Side-chain requirements of a minibinder directed at a DUF2255 family protein

A loop phenylalanine, one of three set almost side by side, marked the site studied on the target, a bacterial DUF2255 family protein. The binder was a 94-residue minibinder of three helices. All structures and binding outcomes described here were computed, and none was measured.

Target sequence: MSRIRTILALSVIALSMSACSRPFVFFPGGQLAGEVAPPPADWSFTDEISTIQIETNPADPYSVNIWVLELEGALYLHAGANRAAWVEHLEADPRLRIKVDETIYELVSARVTDADEFARFAEKYEEKYGGRPRNENIAEIYLLRLTNR

Starting binder sequence: SIEEERAELRALLERLLAGLRDHQSSGFIQNDEDEAELERHIAEAEAILAALPDLDEAELDRAFDEWERVARASIALYQRVSSSGKAAQRELLQ

The predicted pose of the binder on its target:
Amino acid sequence: MSRIRTILALSVIALSMSACSRPFVFFPGGQLAGEVAPPPADWSFTDEISTIQIETNPADPYSVNIWVLELEGALYLHAGANRAAWVEHLEADPRLRIKVDETIYELVSARVTDADEFARFAEKYEEKYGGRPRNENIAEIYLLRLTNR
Amino acid sequence: SIEEERAELRALLERLLAGLRDHQSSGFIQNDEDEAELERHIAEAEAILAALPDLDEAELDRAFDEWERVARASIALYQRVSSSGKAAQRELLQ
């Protein structure tokens, strides 16, 4: 009885918490489902796509919803100064999978430390999302360029 | 049992906090007011988690309600901030 109210009130959240591999909102998921394909020659088609799923930590997969940005033919992920779990995973093992629409691509991440590259990222980020990254200190944030394996 | 309920709420809070901390790092937040709101949600969830060992059954029931309120408020914030930008605006119009 005491748990009926919680289950009923959280039915949408419960569908995503631990029974599904797909992340829900900000709740992380596990291994992403879908067919793996070779990465395309460039990622400009993602200009029309805001949220994708990424999967980090290959030994124990962890997935989240995240915004993506294409810049000069490559995809980028961005995190603020707080170390999200997926950032920590990528520092330990830079391999990740991404899911764009229904297709999975196997990629590797590298942290961007070049201020000019960040500046070009930030300009296009503002164009796509309506505002610049709030923290522009490249040494504090995590900007990640995704490349082919 | 009360200990089973306590363990269940602990797991819910830990999962909520993991997601909120990742959200805080996501870059979706574009102003101080939304940042402060997310920080409040994190602080509220942390307070429930810290109090959890000392709660009696009635307090535990209220803590479940508070977890739900924080979770729903956090989802609403995420949905609001993640829909900004040209691509998000176009998706909403379709």
């Amino acid at each position: 009885m005491s748990r009926i109210r919680t289950i009923l009130a959280l039915s949408v959240i419960a569908l995503s918490m631990s029974a599904c591999s797909r992340p829900f909102v900000f709740f992380p998921g596990g291994q992403l489902a879908g067919e793996v394909a070779p990465p395309p020659a460039d990622w400009s088609f993602t200009d029309e796509i805001s949220t994708i799923q990424i999967e980090t930590n290959p030994a124990d997969p962890y997935s989240v919803n995240i915004w993506v940005l294409e810049l000069e033919g490559a995809l980028y992920l961005h995190a603020g100064a707080n170390r999200a779990a997926w950032v920590e995973h990528l520092e330990a093992d830079p391999r990740l999978r991404i899911k764009v629409d229904e297709t999975i691509y196997e990629l590797v991440s590298a942290r961007v430390t070049d201020a000019d590259e960040f500046a070009r990222f930030a300009e296009k980020y503002e164009e796509k999302y309506g505002g610049r990254p709030r923290n522009e200190n490249i040494a504090e944030i995590y900007l990640l360029r995704l490349t082919n394996r | 049992s009360i200990e089973e309920e306590r363990a269940e709420l602990r797991a819910l809070l830990e999962r909520l906090l993991a997601g909120l901390r990742d959200h805080q790092s996501s870059g979706f937040i574009q102003n101080d007011e939304d940042e402060a709101e997310l920080e409040r949600h994190i602080a509220e969830a942390e307070a429930i988690l810290a109090a959890l060992p000392d709660l009696d059954e009635a307090e535990l029931d209220r803590a479940f309600d508070e977890w739900e309120r924080v979770a729903r408020a956090s989802i609403a914030l995420y949905q609001r901030v993640s829909s900004s930008g040209k691509a998000a605006q176009r998706e909403l119009l379709q």

Mutations always refer to the binder. Each variant was built on and compared with the parent sequence, meaning the best design up to that point, and its mutations were carried forward only if it scored above that parent.

(1) The variant with p.Arg15Ser and p.Asp32Gly scored below the parent sequence. In binder helix 1, Arg15 had hydrogen-bonded to the backbone of target Met17 and Pro28, which serine scarcely reached. In helix 2, glycine removed a salt bridge to target Arg134. Either loss could have been responsible.

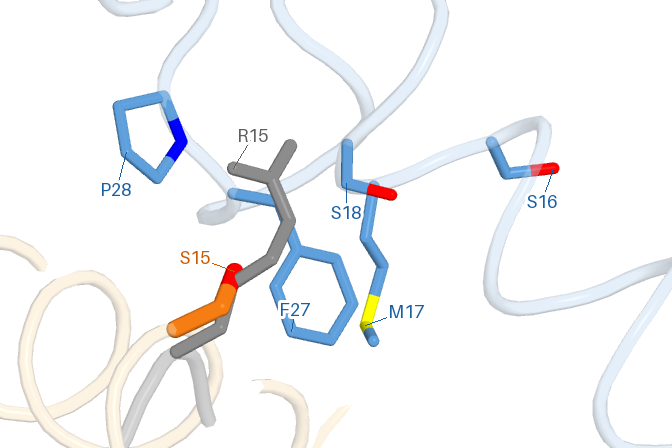
The p.Arg15Ser site with target Met17, Phe27 and Pro28, showing the old side chain in gray, the new one in orange and target residues in blue. The close-ups each come from a single predicted structure, whose polar contacts are dashed; the description keeps to bonds found in a majority of the models.

(2) Combining p.Gln30Ile with p.Phe64His left the design about level with the parent sequence. In the binder loop after helix 1, isoleucine only grazed target Tyr125, Tyr129 and Arg134, as glutamine had. In helix 3, histidine loosened the packing against target Thr6, which appeared dispensable.

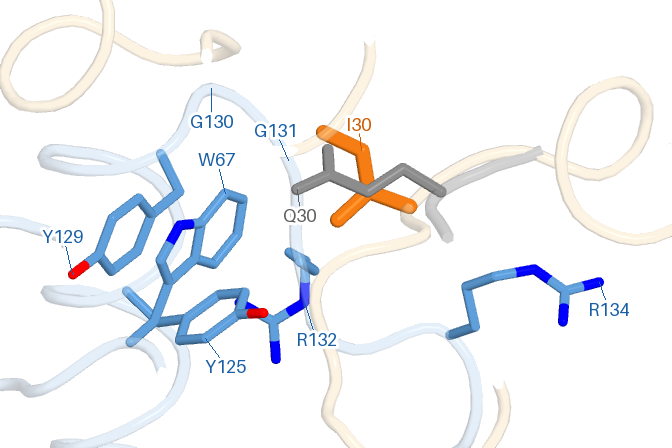
The p.Gln30Ile site with target Trp67, Tyr125, Tyr129 and Arg134.

(3) The mutations p.Glu8Val and p.Asn31Tyr made no clear difference. Valine gave up a faint contact between helix 1 and target Arg3, while the loop tyrosine merely brushed target Gly130, Gly131 and Arg134. Neither side chain found a substantial surface to cover.

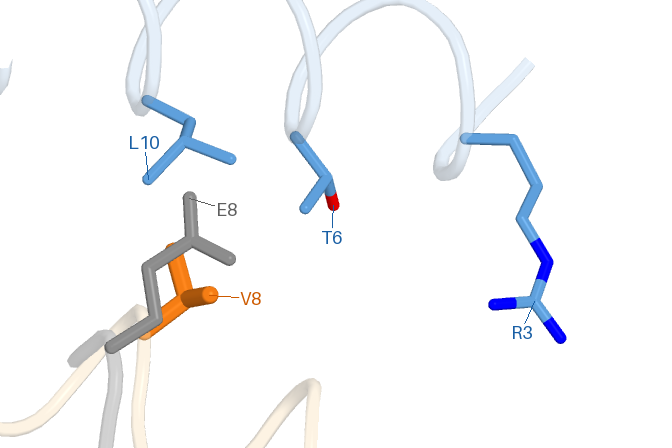
The p.Glu8Val site with target Arg3, Thr6 and Leu10.

(4) With p.Gln30Asn and p.Ile75Ser, the design scored far below the parent sequence. Ile75, in binder helix 3, had nestled against target Ile13, Val25, Phe26 and Phe27, whereas the small, polar serine hardly met this patch. Binder position 30 stayed peripheral, so lost hydrophobic packing was the likelier cause, although it was not tested alone.

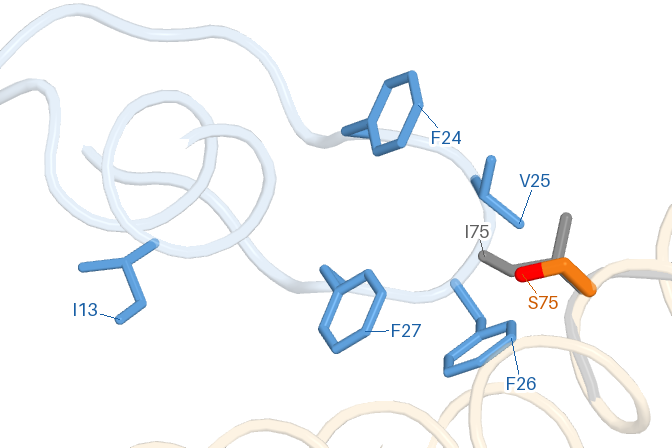
The p.Ile75Ser site with target Ile13, Val25, Phe26 and Phe27.

(5) A variant carrying p.Ser26Gln and p.Ala87Lys roughly matched the parent sequence. Where the loop serine had skimmed target His78, the longer glutamine hydrogen-bonded to the backbone of target Asn65 and lay against target Ile66. Binder Phe28 lost its own contact with that isoleucine, perhaps offsetting the gain. Binder position 87 remained off the interface.

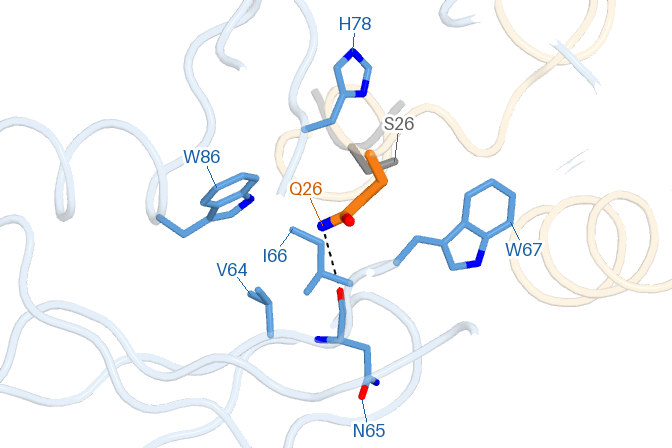
The p.Ser26Gln site with target Asn65, Ile66 and His78.

(6) Little changed in the outcome with p.Ser1Leu and p.Glu5Asp. The binder's first residue had no lasting target contact in either form. The shorter aspartate lost the contact that glutamate had made with target Arg3, suggesting that this end of helix 1 contributed little.

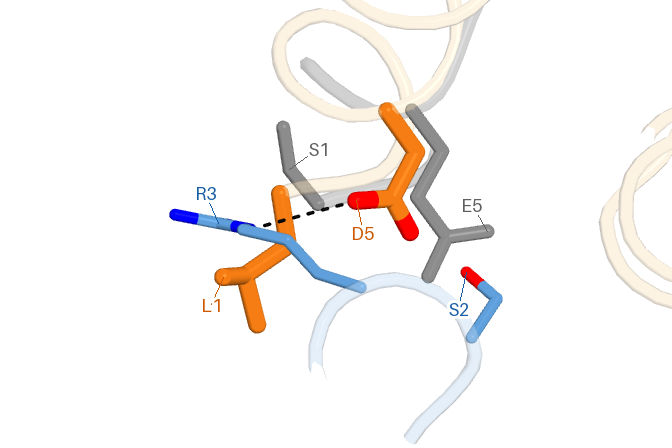
The p.Glu5Asp and p.Ser1Leu sites with target Ser2 and Arg3.

(7) The pair p.Glu4Asp and p.Arg72Ala scored on a par with the parent sequence. Binder position 4 did not engage the target before or after. In helix 3, alanine removed the arginine's hydrogen bond to the backbone of target Ala9 at no evident cost.

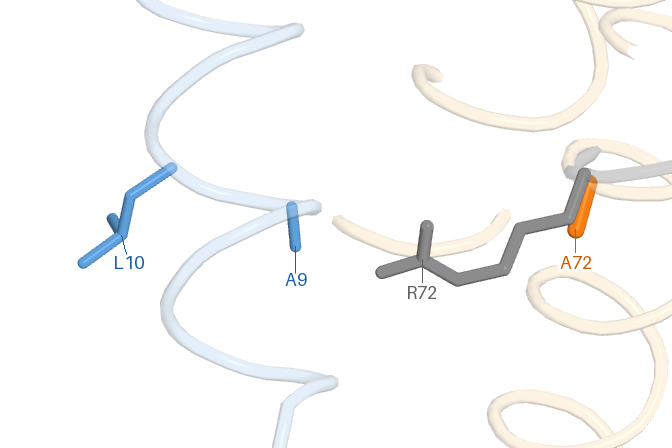
The p.Arg72Ala site with target Ala9 and Leu10.

(8) Introducing p.Gln30Asp and p.Asp61Glu gave much the same result as the parent sequence. Of the loop glutamine's light contacts, aspartate kept only the one with target Arg134. In helix 3, glutamate lost marginal contacts with target Ser2 and Arg5, and the binder settled into a shifted position.

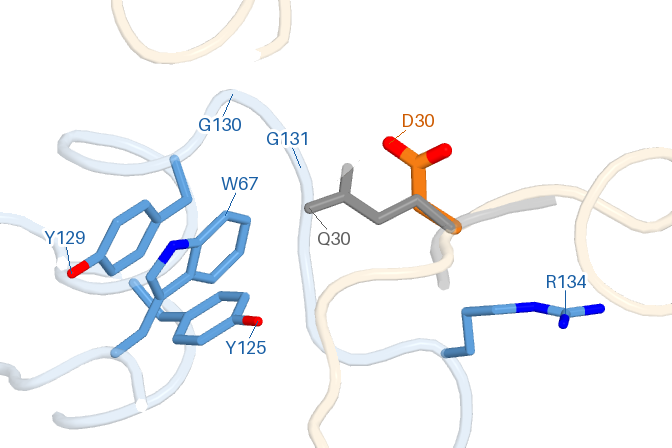
The p.Gln30Asp site with target Trp67, Tyr129 and Arg134.

(9) The mutations p.Ile75Phe and p.Glu91Asn brought the design below the parent sequence. Phenylalanine still rested on target Val25 and Phe26 but lost the isoleucine's packing with target Ile13 and Phe27. The binder moved, and its Ser25 lost a backbone hydrogen bond to target Gly80. Since binder position 91 lay off the interface, the bulky ring probably fitted the patch less well than a branched chain.

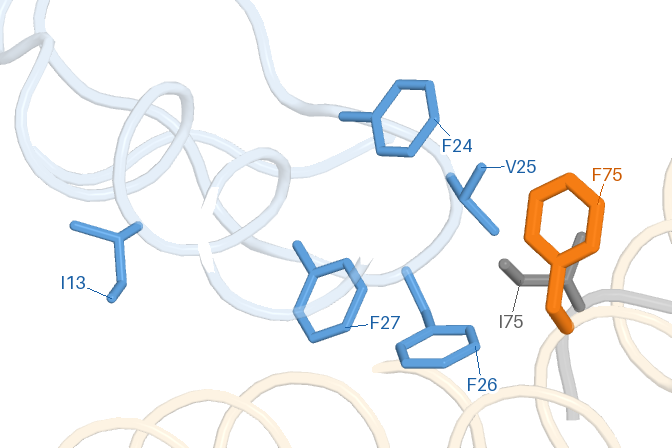
The p.Ile75Phe site with target Ile13, Val25, Phe26 and Phe27.

(10) The variant with p.Ser25Gly and p.Lys86Phe scored above the parent sequence and replaced it. The loop glycine kept the backbone hydrogen bond to target Gly80 but gave up serine's contacts with target Asn82. In helix 3, where lysine had found no steady partner, phenylalanine lay against target Glu48, Ser50, Lys128 and Tyr129. This added packing plausibly helped, though a more flexible loop may also have contributed.

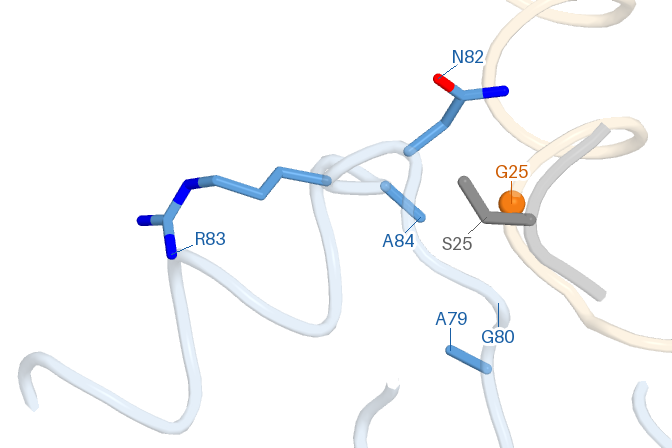
The p.Ser25Gly site with target Gly80 and Asn82.

(11) Adding p.Gly25Tyr and p.Leu60Gln left the design about even with the new parent sequence. Tyrosine leaned on target Asn82 while the backbone bond to target Gly80 disappeared, possibly a balanced exchange. Binder position 60, in helix 3, stayed clear of the target.

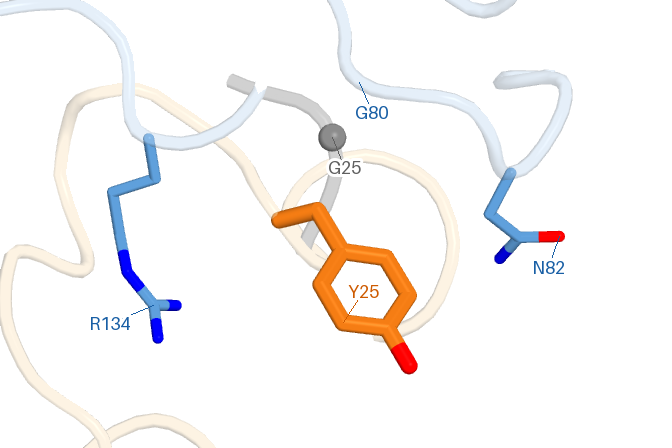
The p.Gly25Tyr site with target Gly80, Asn82 and Arg134, with the old binder laid onto the new pose.

(12) Together, p.Asp32Glu and p.Leu60Ile had no appreciable effect. Glutamate kept the charge but lost the salt bridge to target Arg134, and binder position 60 again made no steady contact. The bridge thus seemed expendable, which indirectly implicated the loss of binder Arg15 in variant 1.

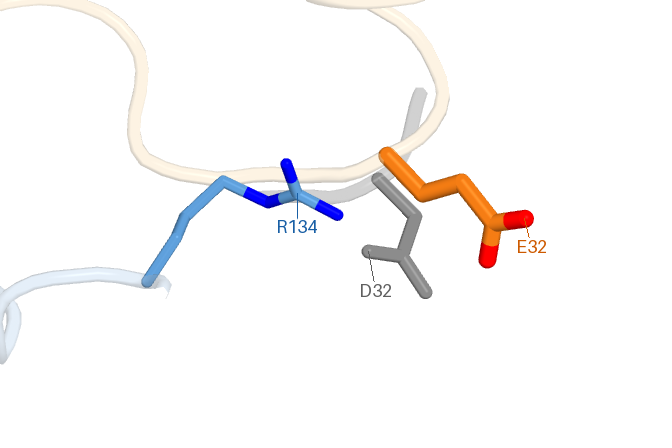
The p.Asp32Glu site with target Arg134.

(13) With p.Leu16Ala and p.Gly85His, the design scored above the parent sequence, and both were retained. In helix 1, leucine had contacted target Phe26 and Phe27, and alanine kept only the latter. The binder shifted, bringing its Leu20 onto target Phe27 and its Asp22 onto target Trp86. In helix 3, histidine only brushed target Tyr129, much as glycine had. The smaller alanine may have allowed a better seating, but the two effects were not separated.

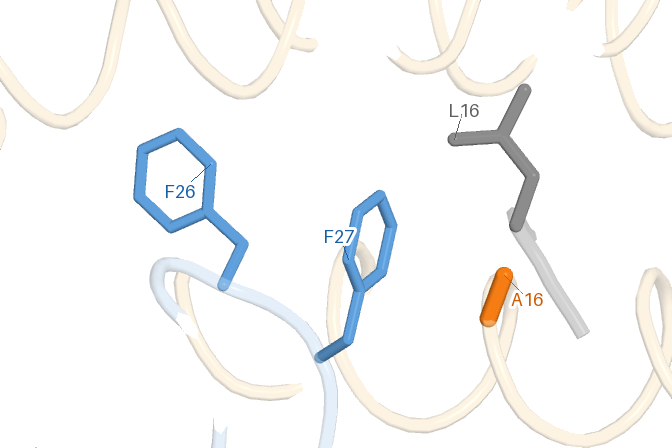
The p.Leu16Ala site with target Phe26 and Phe27.

(14) The pair p.Val81Ile and p.Leu93Ala lifted the design above the parent sequence and was carried forward. Both helix 3 positions lost faint contacts, the first with target Phe26 and Trp67 and the second with target Glu127, which did not explain the gain. The effect may have been indirect, since binder Phe28 now met target Phe26 and binder His23 hydrogen-bonded to the backbone of target Asn65.

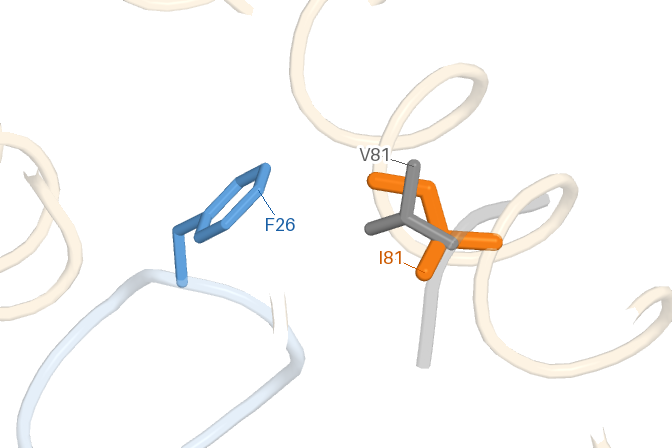
The p.Val81Ile site with target Phe26.

(15) A variant carrying p.Leu12Ile and p.Arg15Met scored about level with the parent sequence. Isoleucine gave helix 1 a contact with target Met17. Methionine stayed against target Pro28 and traded arginine's hydrogen bond to the backbone of target Gly29 for packing with target Tyr62. Considered alongside the serine in variant 1, this suggested that reach mattered more than charge at binder position 15.

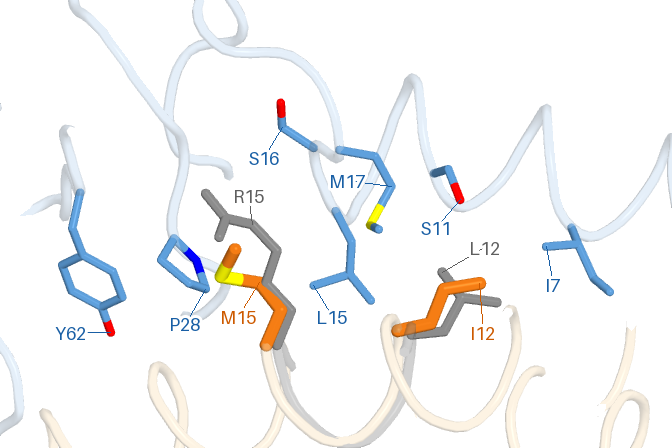
The p.Arg15Met and p.Leu12Ile sites with target Met17, Pro28 and Tyr62.

The best design was variant 14, which scored far above the starting binder and had a confidently predicted interface. It carried p.Leu16Ala, p.Ser25Gly, p.Val81Ile, p.Gly85His, p.Lys86Phe and p.Leu93Ala.

Final binder sequence: SIEEERAELRALLERALAGLRDHQGSGFIQNDEDEAELERHIAEAEAILAALPDLDEAELDRAFDEWERVARASIALYQRISSSHFAAQRELAQ

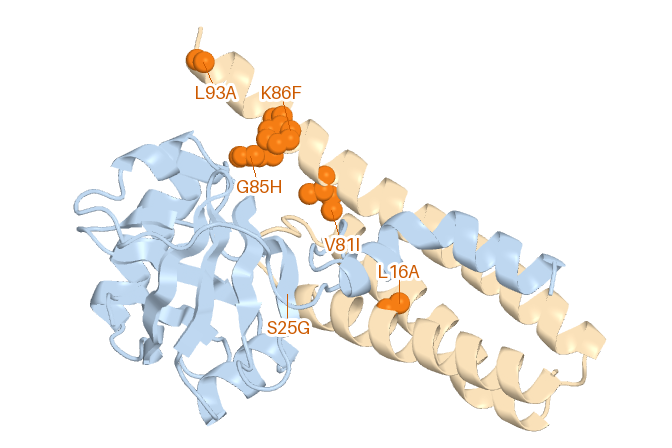
The whole final complex, with the target in pale blue, the binder in pale orange and side chains that differ from the start as orange spheres.

Overall, the predictions favored a well-fitted hydrophobic cover over the target loop from Phe24 to Phe27. Binder Ala16, Leu20, Phe28, Ile29, Leu38, Trp67, Ile75, Leu77 and Tyr78 supplied most of it. Polar contacts bordered this core, with binder Asp22 hydrogen-bonded to target Tyr62, binder Gln24 to target Asn82, and binder Glu35 salt-bridged to target Arg134. Binder His85 also reached target Ser50, Trp67 and Tyr129, although the earlier packing of binder Phe86 was no longer evident.

On the binder, the models preferred a branched aliphatic residue at position 75 and apparently a long side chain, charged or not, at 15. Small residues at 16, 25 and 93 were favored, but only tested together with histidine at 85, phenylalanine at 86 and isoleucine at 81, respectively. Position 30 and the start of helix 1 tolerated change. The choices to avoid, as inferred from paired mutations, were a small polar residue or a bulky ring at 75 and a short side chain at 15.